Side chain choices for an antibody Fv against a carboxymuconolactone decarboxylase-like protein

The target is a carboxymuconolactone decarboxylase-like domain-containing protein from Pseudomonadota: MSESREKGRQVVREMLGEEFLGAMDAAAASGGFGADAASLALENAFGDAWARPGLDRRSRSLVTLGMLIAQRTPWEFSNHVRIGLANGLTEKELEEVVLHAIPYVGFPAVSIALKACKDVLGEKVATVQE

The starting Fv is: VH: EVQLVQSGAEVKKPGASVKVSCKASGYTFTDFFHHWVRQAPGQGLEWIGGIDTKHDDIKYRQKFQGRVTMTADTSTSTVYMELSSLRSEDTAVYYCARLWFYTPFVRPDERRDVWGQGTLVTVSS VL: DVQVTQSPSSLSASVGDRVTITCRSSQSLNGFVGITFLSWYLHKPGKAPQLLIYEASKRASGVPDRFSGSGSGTDFTLTISSLQPEDFATYYCMQHIFDLRTFGQGTKVEIK

This is the structural model for those sequences.
Amino acid sequence: MSESREKGRQVVREMLGEEFLGAMDAAAASGGFGADAASLALENAFGDAWARPGLDRRSRSLVTLGMLIAQRTPWEFSNHVRIGLANGLTEKELEEVVLHAIPYVGFPAVSIALKACKDVLGEKVATVQE
Amino acid sequence: EVQLVQSGAEVKKPGASVKVSCKASGYTFTDFFHHWVRQAPGQGLEWIGGIDTKHDDIKYRQKFQGRVTMTADTSTSTVYMELSSLRSEDTAVYYCARLWFYTPFVRPDERRDVWGQGTLVTVSS
Amino acid sequence: DVQVTQSPSSLSASVGDRVTITCRSSQSLNGFVGITFLSWYLHKPGKAPQLLIYEASKRASGVPDRFSGSGSGTDFTLTISSLQPEDFATYYCMQHIFDLRTFGQGTKVEIK
């Protein structure tokens, strides 16, 4: 396993959890359509980009959320709302991200993102460890 | 043989606590998540929580938060669930399970669950 | 918690019928690269639940070809193409994104 792969797996575990990591591992090992994309995601997206020291994970989440709002990709945006929370963003900061996008991407894109954000934030998620 | 064996049936009064045990055998206990699921009479399946002993990660369904405690003893390969402040609606069969999904790290997947035999907990005055 | 809602709550059908059960999630269950965190279970009284479908559409080991799953995002379907007498059971969808689990309320399939 490459150094990038090991770093990427650790980043996914910390930001998304063990089952999400396990799903990506299984996809990468499947030998089917999408296996190489899963390998590249683990190595390049998470191992090479997200693991870089020059920008912390919190700031990387802010950048990613902004791009996903513009792309109108609510399913991936929902995943990154949860990643943003794991990386230390608050609910208020997530609201400000969506509001800040209005002048740059317009209300249609913002409406999609707002619904996805509300759906994630409306859940009460039990957390680790007592 | 891969199996989960649970402790026996319990009868409790309202307000008490119950602790159900689940002993794993035939596999490496710390490589898998273990879960508790219950079914009350006439009701559907209800997930209570899950525990990953390798990473000390425990998750509970929100409605049980504050009343449930899951623990494990890796030396005996045993997982426990304790439910406090019991009410009559807590009467159910409680299952422990190693639910199929992606195992942490090095474990290859097996595309099946492993379930315990179930433990009836009856809460009555 | 992520909510999942099944429809219908019960149905009656004859042997040989095509049966369709739907499951809707309160939020997307899509993971990266087409992984979907939705499973289907079969449950008969007195037995442990049995995994039928994982990743929305993949059959578990030993599950007959008449069972198929489809869907992505928030909307999912279990189909039994030709109902058999042994298919009398309650069927559950179950989501498991982000290391949490939620079962749907169940769909009871009764054979006439």

The site is helical. It includes the target's acidic E18 and E19, its hydrophobic L16, F20, A23 and M24, and a stretch bearing W75, N79 and R82. Binder residues are marked VH or VL, and numbering is sequential along each chain. All structures and effects on binding described here come from computation, with none measured in an experiment. Each candidate is compared with the baseline, the best design so far.

Problem: VL D99 in CDR-L3 touches target G17 and E19 and hydrogen-bonds to the backbone of E18 and E19, with its negative charge near that of E19. What does D to H at position 99 do?

Solution: Predicted binding is about the same, and the baseline stands. Histidine rests against E19, and VL F32 gains contact with target H80. Relief from repulsion may be offset by the lost hydrogen bonds.

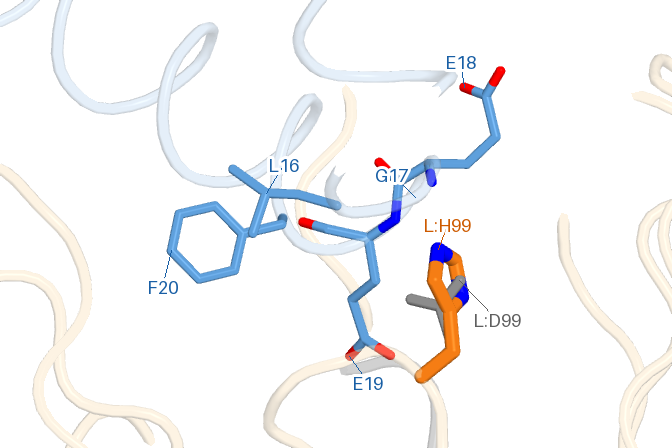
VL D to H at position 99, with the old side chain gray, the new one orange and target L16 through F20 blue. The close-ups each come from a single predicted structure, whose polar contacts are dashed; the discussion ignores those that don't recur across predictions.

Problem: VL F98 in CDR-L3 lies against target L16, F20, N79 and R82. How does F to L at position 98 fare?

Solution: It outperforms the baseline in silico and is carried forward. Leucine keeps the L16 and R82 contacts, and neighboring VL I97 now reaches R82. A smaller hydrophobic side chain may let the loop settle more closely.

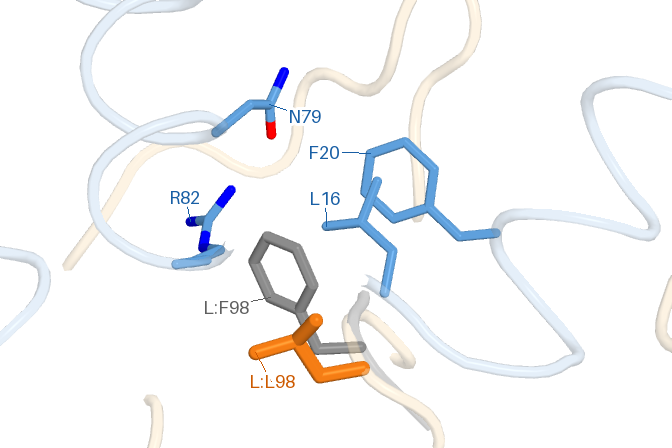
VL F to L at position 98, with target L16, F20, N79 and R82.

Problem: VL G31 in CDR-L1 only grazes target F20, E76 and N79. What follows from G to L at position 31?

Solution: The calculation disfavors it. Leucine meets F20 and R82, but the pose shifts. VL S28 trades its contact with target W75 for a backbone hydrogen bond to D119, while VL Q27 loses target D119 and VH Y102 loses target A26. The added bulk probably displaces the binder.

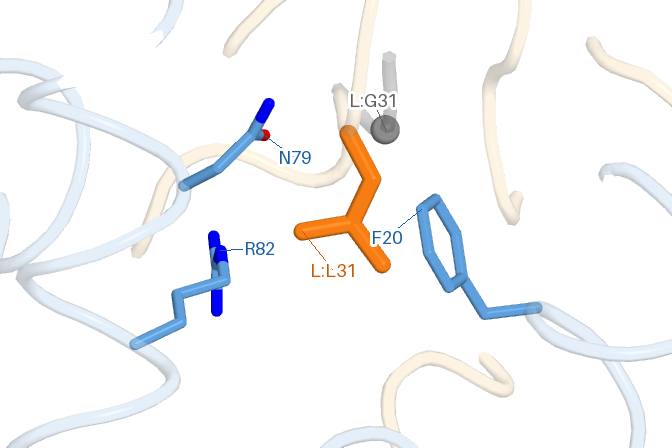
VL G to L at position 31 near target F20, N79 and R82, with the old binder laid onto the new pose.

Problem: VH F33 in CDR-H1 touches target E18. Does F to L at position 33 matter?

Solution: The candidate comes out level in silico and is set aside. Leucine touches target E19 instead, and VL F32 gains target H80. One modest contact seems to replace another.

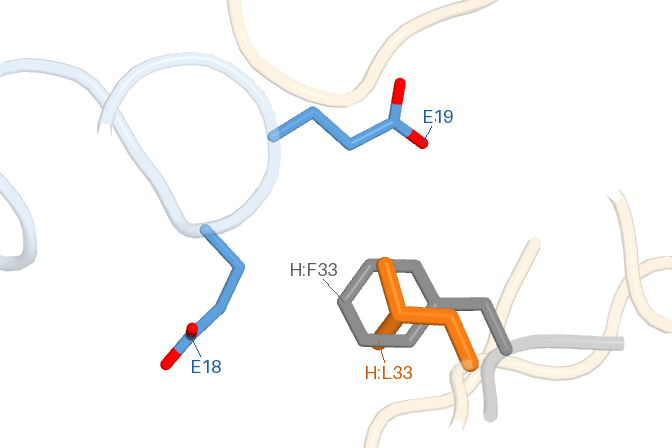
VH F to L at position 33, beside target E18 and E19.

Problem: VL S28 in CDR-L1 sits against target W75 and forms a backbone hydrogen bond with R82. What about S to E at position 28?

Solution: This candidate is far less likely to bind, by the model. No reliable pose emerges, so its contacts are unknown. A long, charged side chain may fit poorly beside the tryptophan.

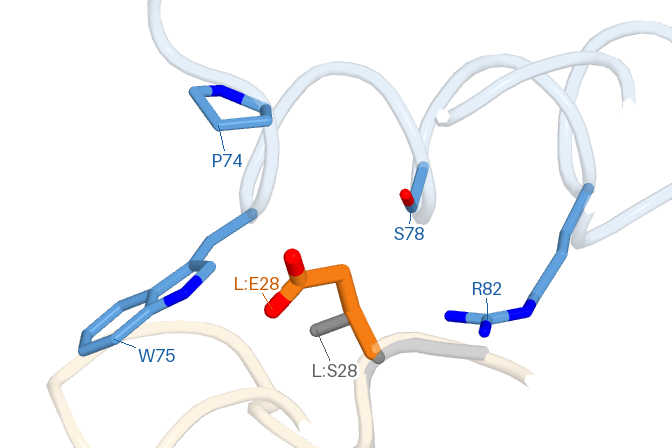
VL S to E at position 28, with target P74, W75, S78 and R82.

Problem: VL D99 lies along target G17, E18 and E19, still hydrogen-bonded to the backbone and close to a like charge. How does D to G at position 99 compare?

Solution: The change is predicted to improve binding and joins VL L98 in the baseline. Glycine hardly reaches E19. Since histidine also removes the negative charge without a gain, glycine's small size or flexibility probably matters too.

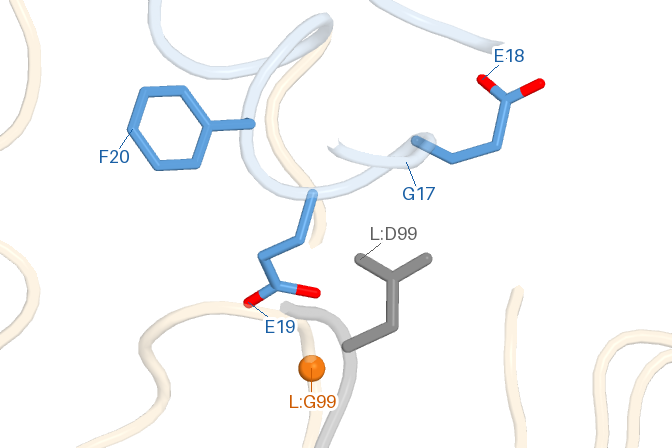
VL D to G at position 99, beside target G17 through F20.

Problem: VH F33 still rests on target E18. What comes of F to Y at position 33?

Solution: The calculation has no real preference, so phenylalanine stays. Tyrosine only brushes target E18 and E19, suggesting that this position contributes little.

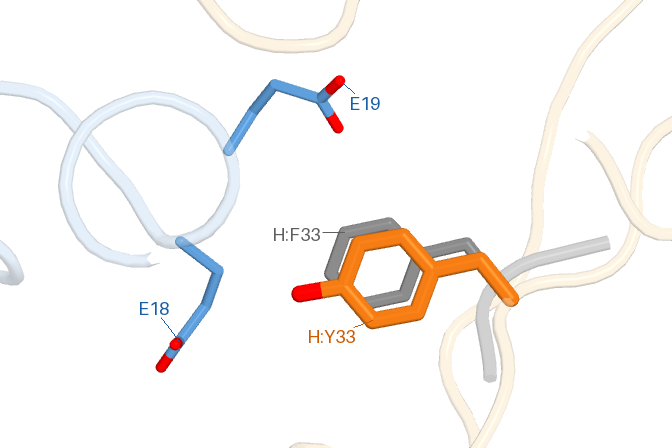
VH F to Y at position 33, with target E18 and E19.

Problem: VH I58 in CDR-H2 has no consistent contact with the target. What does I to L at position 58 bring?

Solution: Predicted binding holds steady, as does the baseline. Leucine makes no lasting contact either, which likely explains the tie.

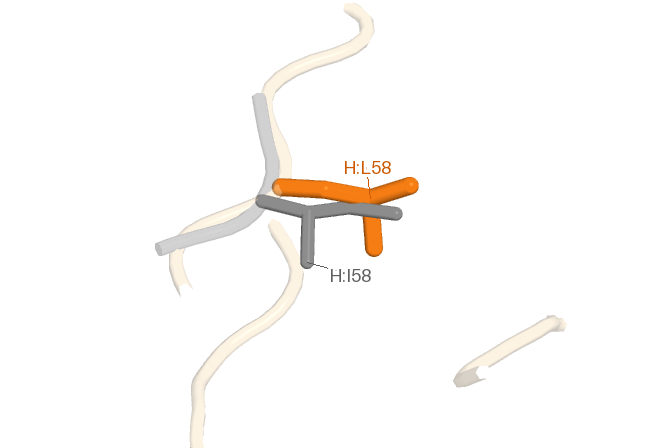
VH I to L at position 58, with no target residue near enough to draw.

Problem: VL F37 in CDR-L1 presses against target F20 and A23. How does F to W at position 37 fare?

Solution: It underperforms by a wide margin in silico. Tryptophan keeps both contacts and adds target E19, while VL I35 loses target A27. The larger ring may crowd the loop, though the contacts alone do not explain so large a drop.

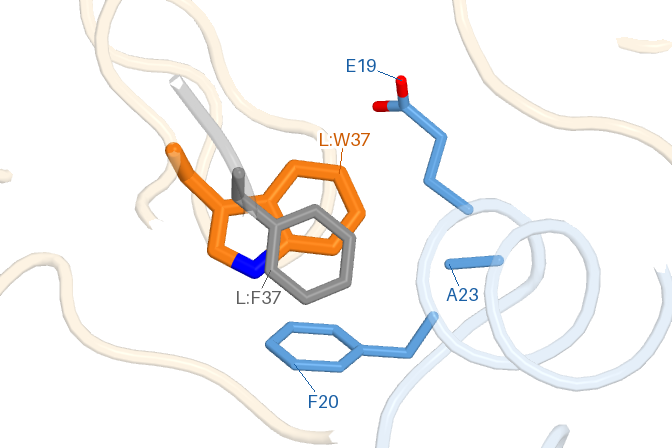
VL F to W at position 37, with target E19, F20 and A23.

Problem: VL S28 retains its contact with target W75 and its backbone bond with R82. What happens with S to K at position 28?

Solution: The change is predicted to impair binding severely, and the binder cannot be placed with confidence. With both charges disfavored, length or charge itself seems to matter more than its sign.

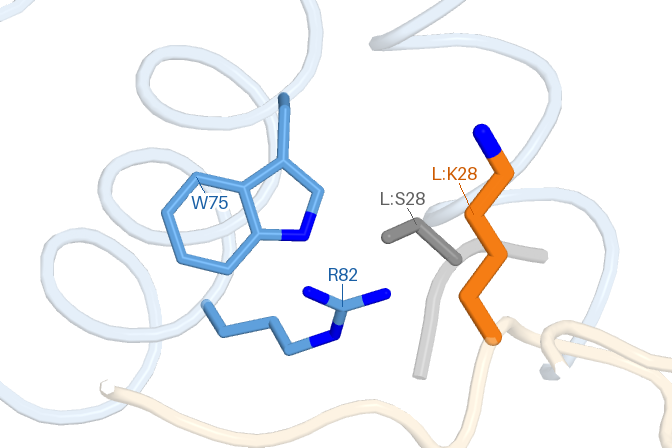
VL S to K at position 28, beside target W75 and R82.

Problem: VL F32 in CDR-L1 sits among target L16, F20, M24, F46, E76, N79 and H80. What is the effect of F to P at position 32?

Solution: The calculation strongly disfavors it and gives no dependable pose. Proline probably leaves this largely hydrophobic pocket unfilled and may also distort the loop backbone.

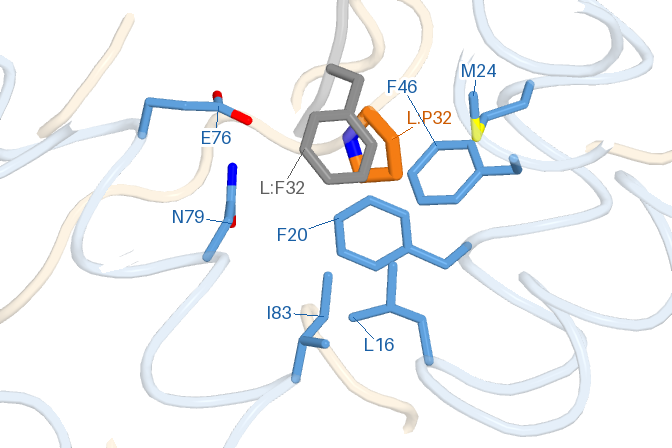
VL F to P at position 32, laid onto the earlier pose among target residues including L16, F20, M24 and F46.

Problem: VL I97 in CDR-L3 touches target F20 and R82. Does I to L at position 97 make a difference?

Solution: The candidate is about as likely to bind, by the model, and isoleucine stays. Leucine keeps only the R82 contact, but its similar size and hydrophobicity apparently suffice.

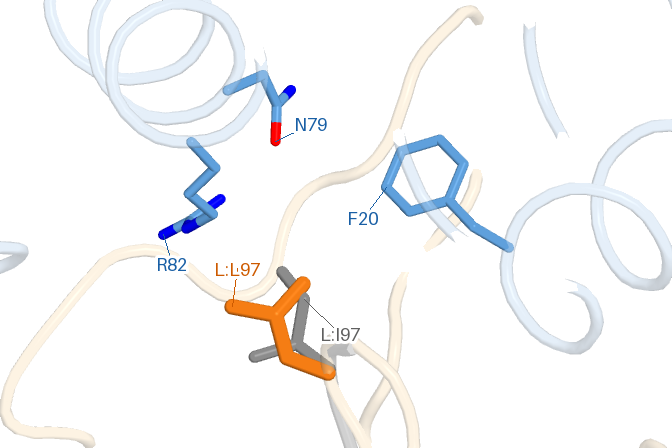
VL I to L at position 97, with target F20, N79 and R82.

Problem: VL S28 meets target W75 and R82 as before. How does S to E at position 28 fare now that the baseline carries VL G99?

Solution: It underperforms in silico again, though less severely. Glutamate touches target W75 and S78 and keeps the backbone bond with R82. These contacts do not explain the loss, but partly burying a charge may be costly.

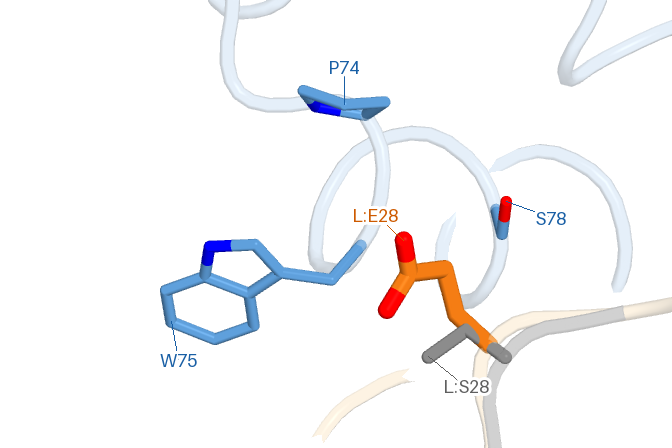
VL S to E at position 28, beside target P74, W75 and S78.

Problem: VL S28 offers target W75 a short side chain to lean on. What does S to G at position 28 do?

Solution: The change is predicted to impair binding. The backbone bond with target R82 survives, but the W75 contact disappears. Serine seems to provide packing that glycine lacks, without the bulk or charge of glutamate and lysine.

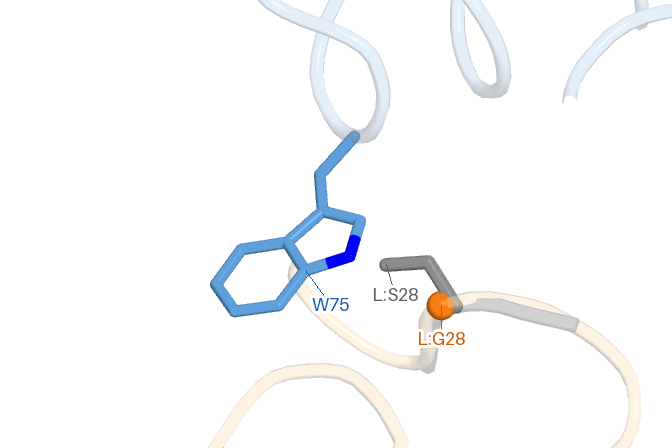
VL S to G at position 28, next to target W75.

Problem: VH Y102 in CDR-H3 lies across target E19, G22 and A23. What follows from Y to N at position 102?

Solution: The calculation favors this candidate, which becomes the baseline. The asparagine's backbone hydrogen-bonds to that of A23. Nearby, VH F101 gains contact with target E18, VH T103 with target G22, and VH P104 with target A26. Removing the ring probably lets the loop lie closer to the helix.

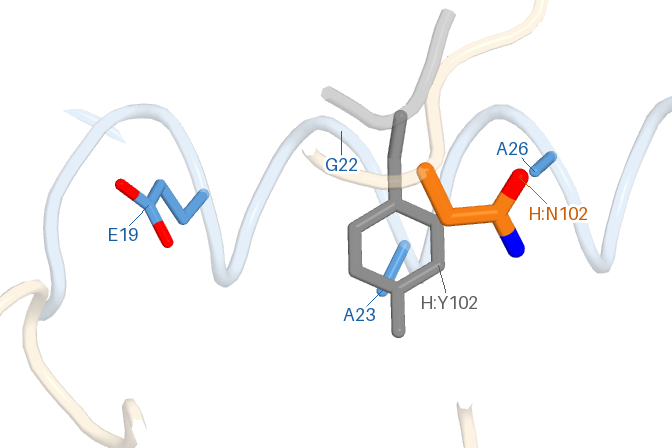
VH Y to N at position 102, with target E19, G22, A23 and A26.

Problem: VH T103 in CDR-H3 rests on target G22. How does T to Y at position 103 compare?

Solution: The candidate is less likely to bind, by the model. Tyrosine finds no stable contact, and VH N102 loses its backbone bond with target A23. VH P104 also parts from target A29, and VH F105 from target D25. The ring may lift the loop off the helix.

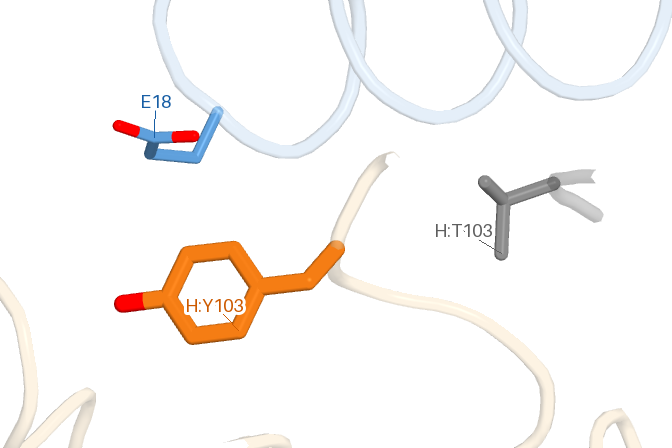
VH T to Y at position 103 near target E18, with the old binder laid onto the new pose.

The best design carries F to L at position 98 and D to G at position 99 in VL, plus Y to N at position 102 in VH. It far outperforms the start in silico, and its interface is predicted with confidence. Its sequence is: VH: EVQLVQSGAEVKKPGASVKVSCKASGYTFTDFFHHWVRQAPGQGLEWIGGIDTKHDDIKYRQKFQGRVTMTADTSTSTVYMELSSLRSEDTAVYYCARLWFNTPFVRPDERRDVWGQGTLVTVSS VL: DVQVTQSPSSLSASVGDRVTITCRSSQSLNGFVGITFLSWYLHKPGKAPQLLIYEASKRASGVPDRFSGSGSGTDFTLTISSLQPEDFATYYCMQHILGLRTFGQGTKVEIK

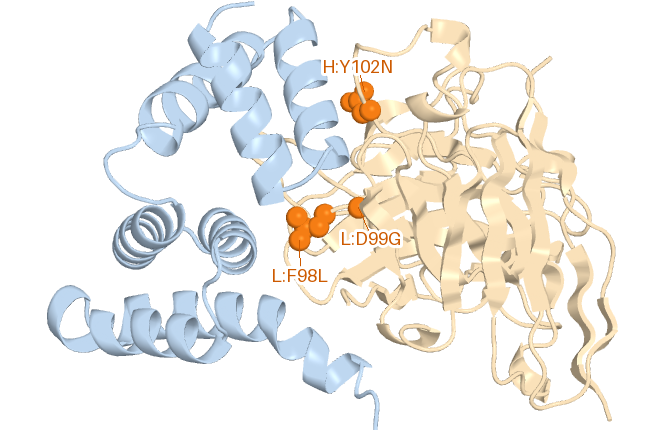
The final complex, with the target pale blue, the binder pale orange and the side chains that differ from the start as orange spheres.

What does this target want from a binder? The predictions favor a hydrophobic center supplied by CDR-L1, with phenylalanine at VL 32 in the pocket around target L16, F20, M24 and F46, and phenylalanine at VL 37 against target F20 and A23. Serine is preferred at VL 28, beside target W75. Polar contacts surround this center, although no candidate tests them: VH H55 with target E18, VL H96 and VL R101 with target E19, VL Q27 with target R82, and VL N30 with target N79.

In the CDR3 loops, the predictions favor compact residues: leucine at VL 98, glycine at VL 99 near the target's glutamates, and asparagine and threonine at VH 102 and 103 along the helix. VH 33, VH 58 and VL 97 tolerate the conservative changes tried. The calculation argues against long charged residues or glycine at VL 28, proline at VL 32, and added bulk at VL 31, VL 37 or VH 103.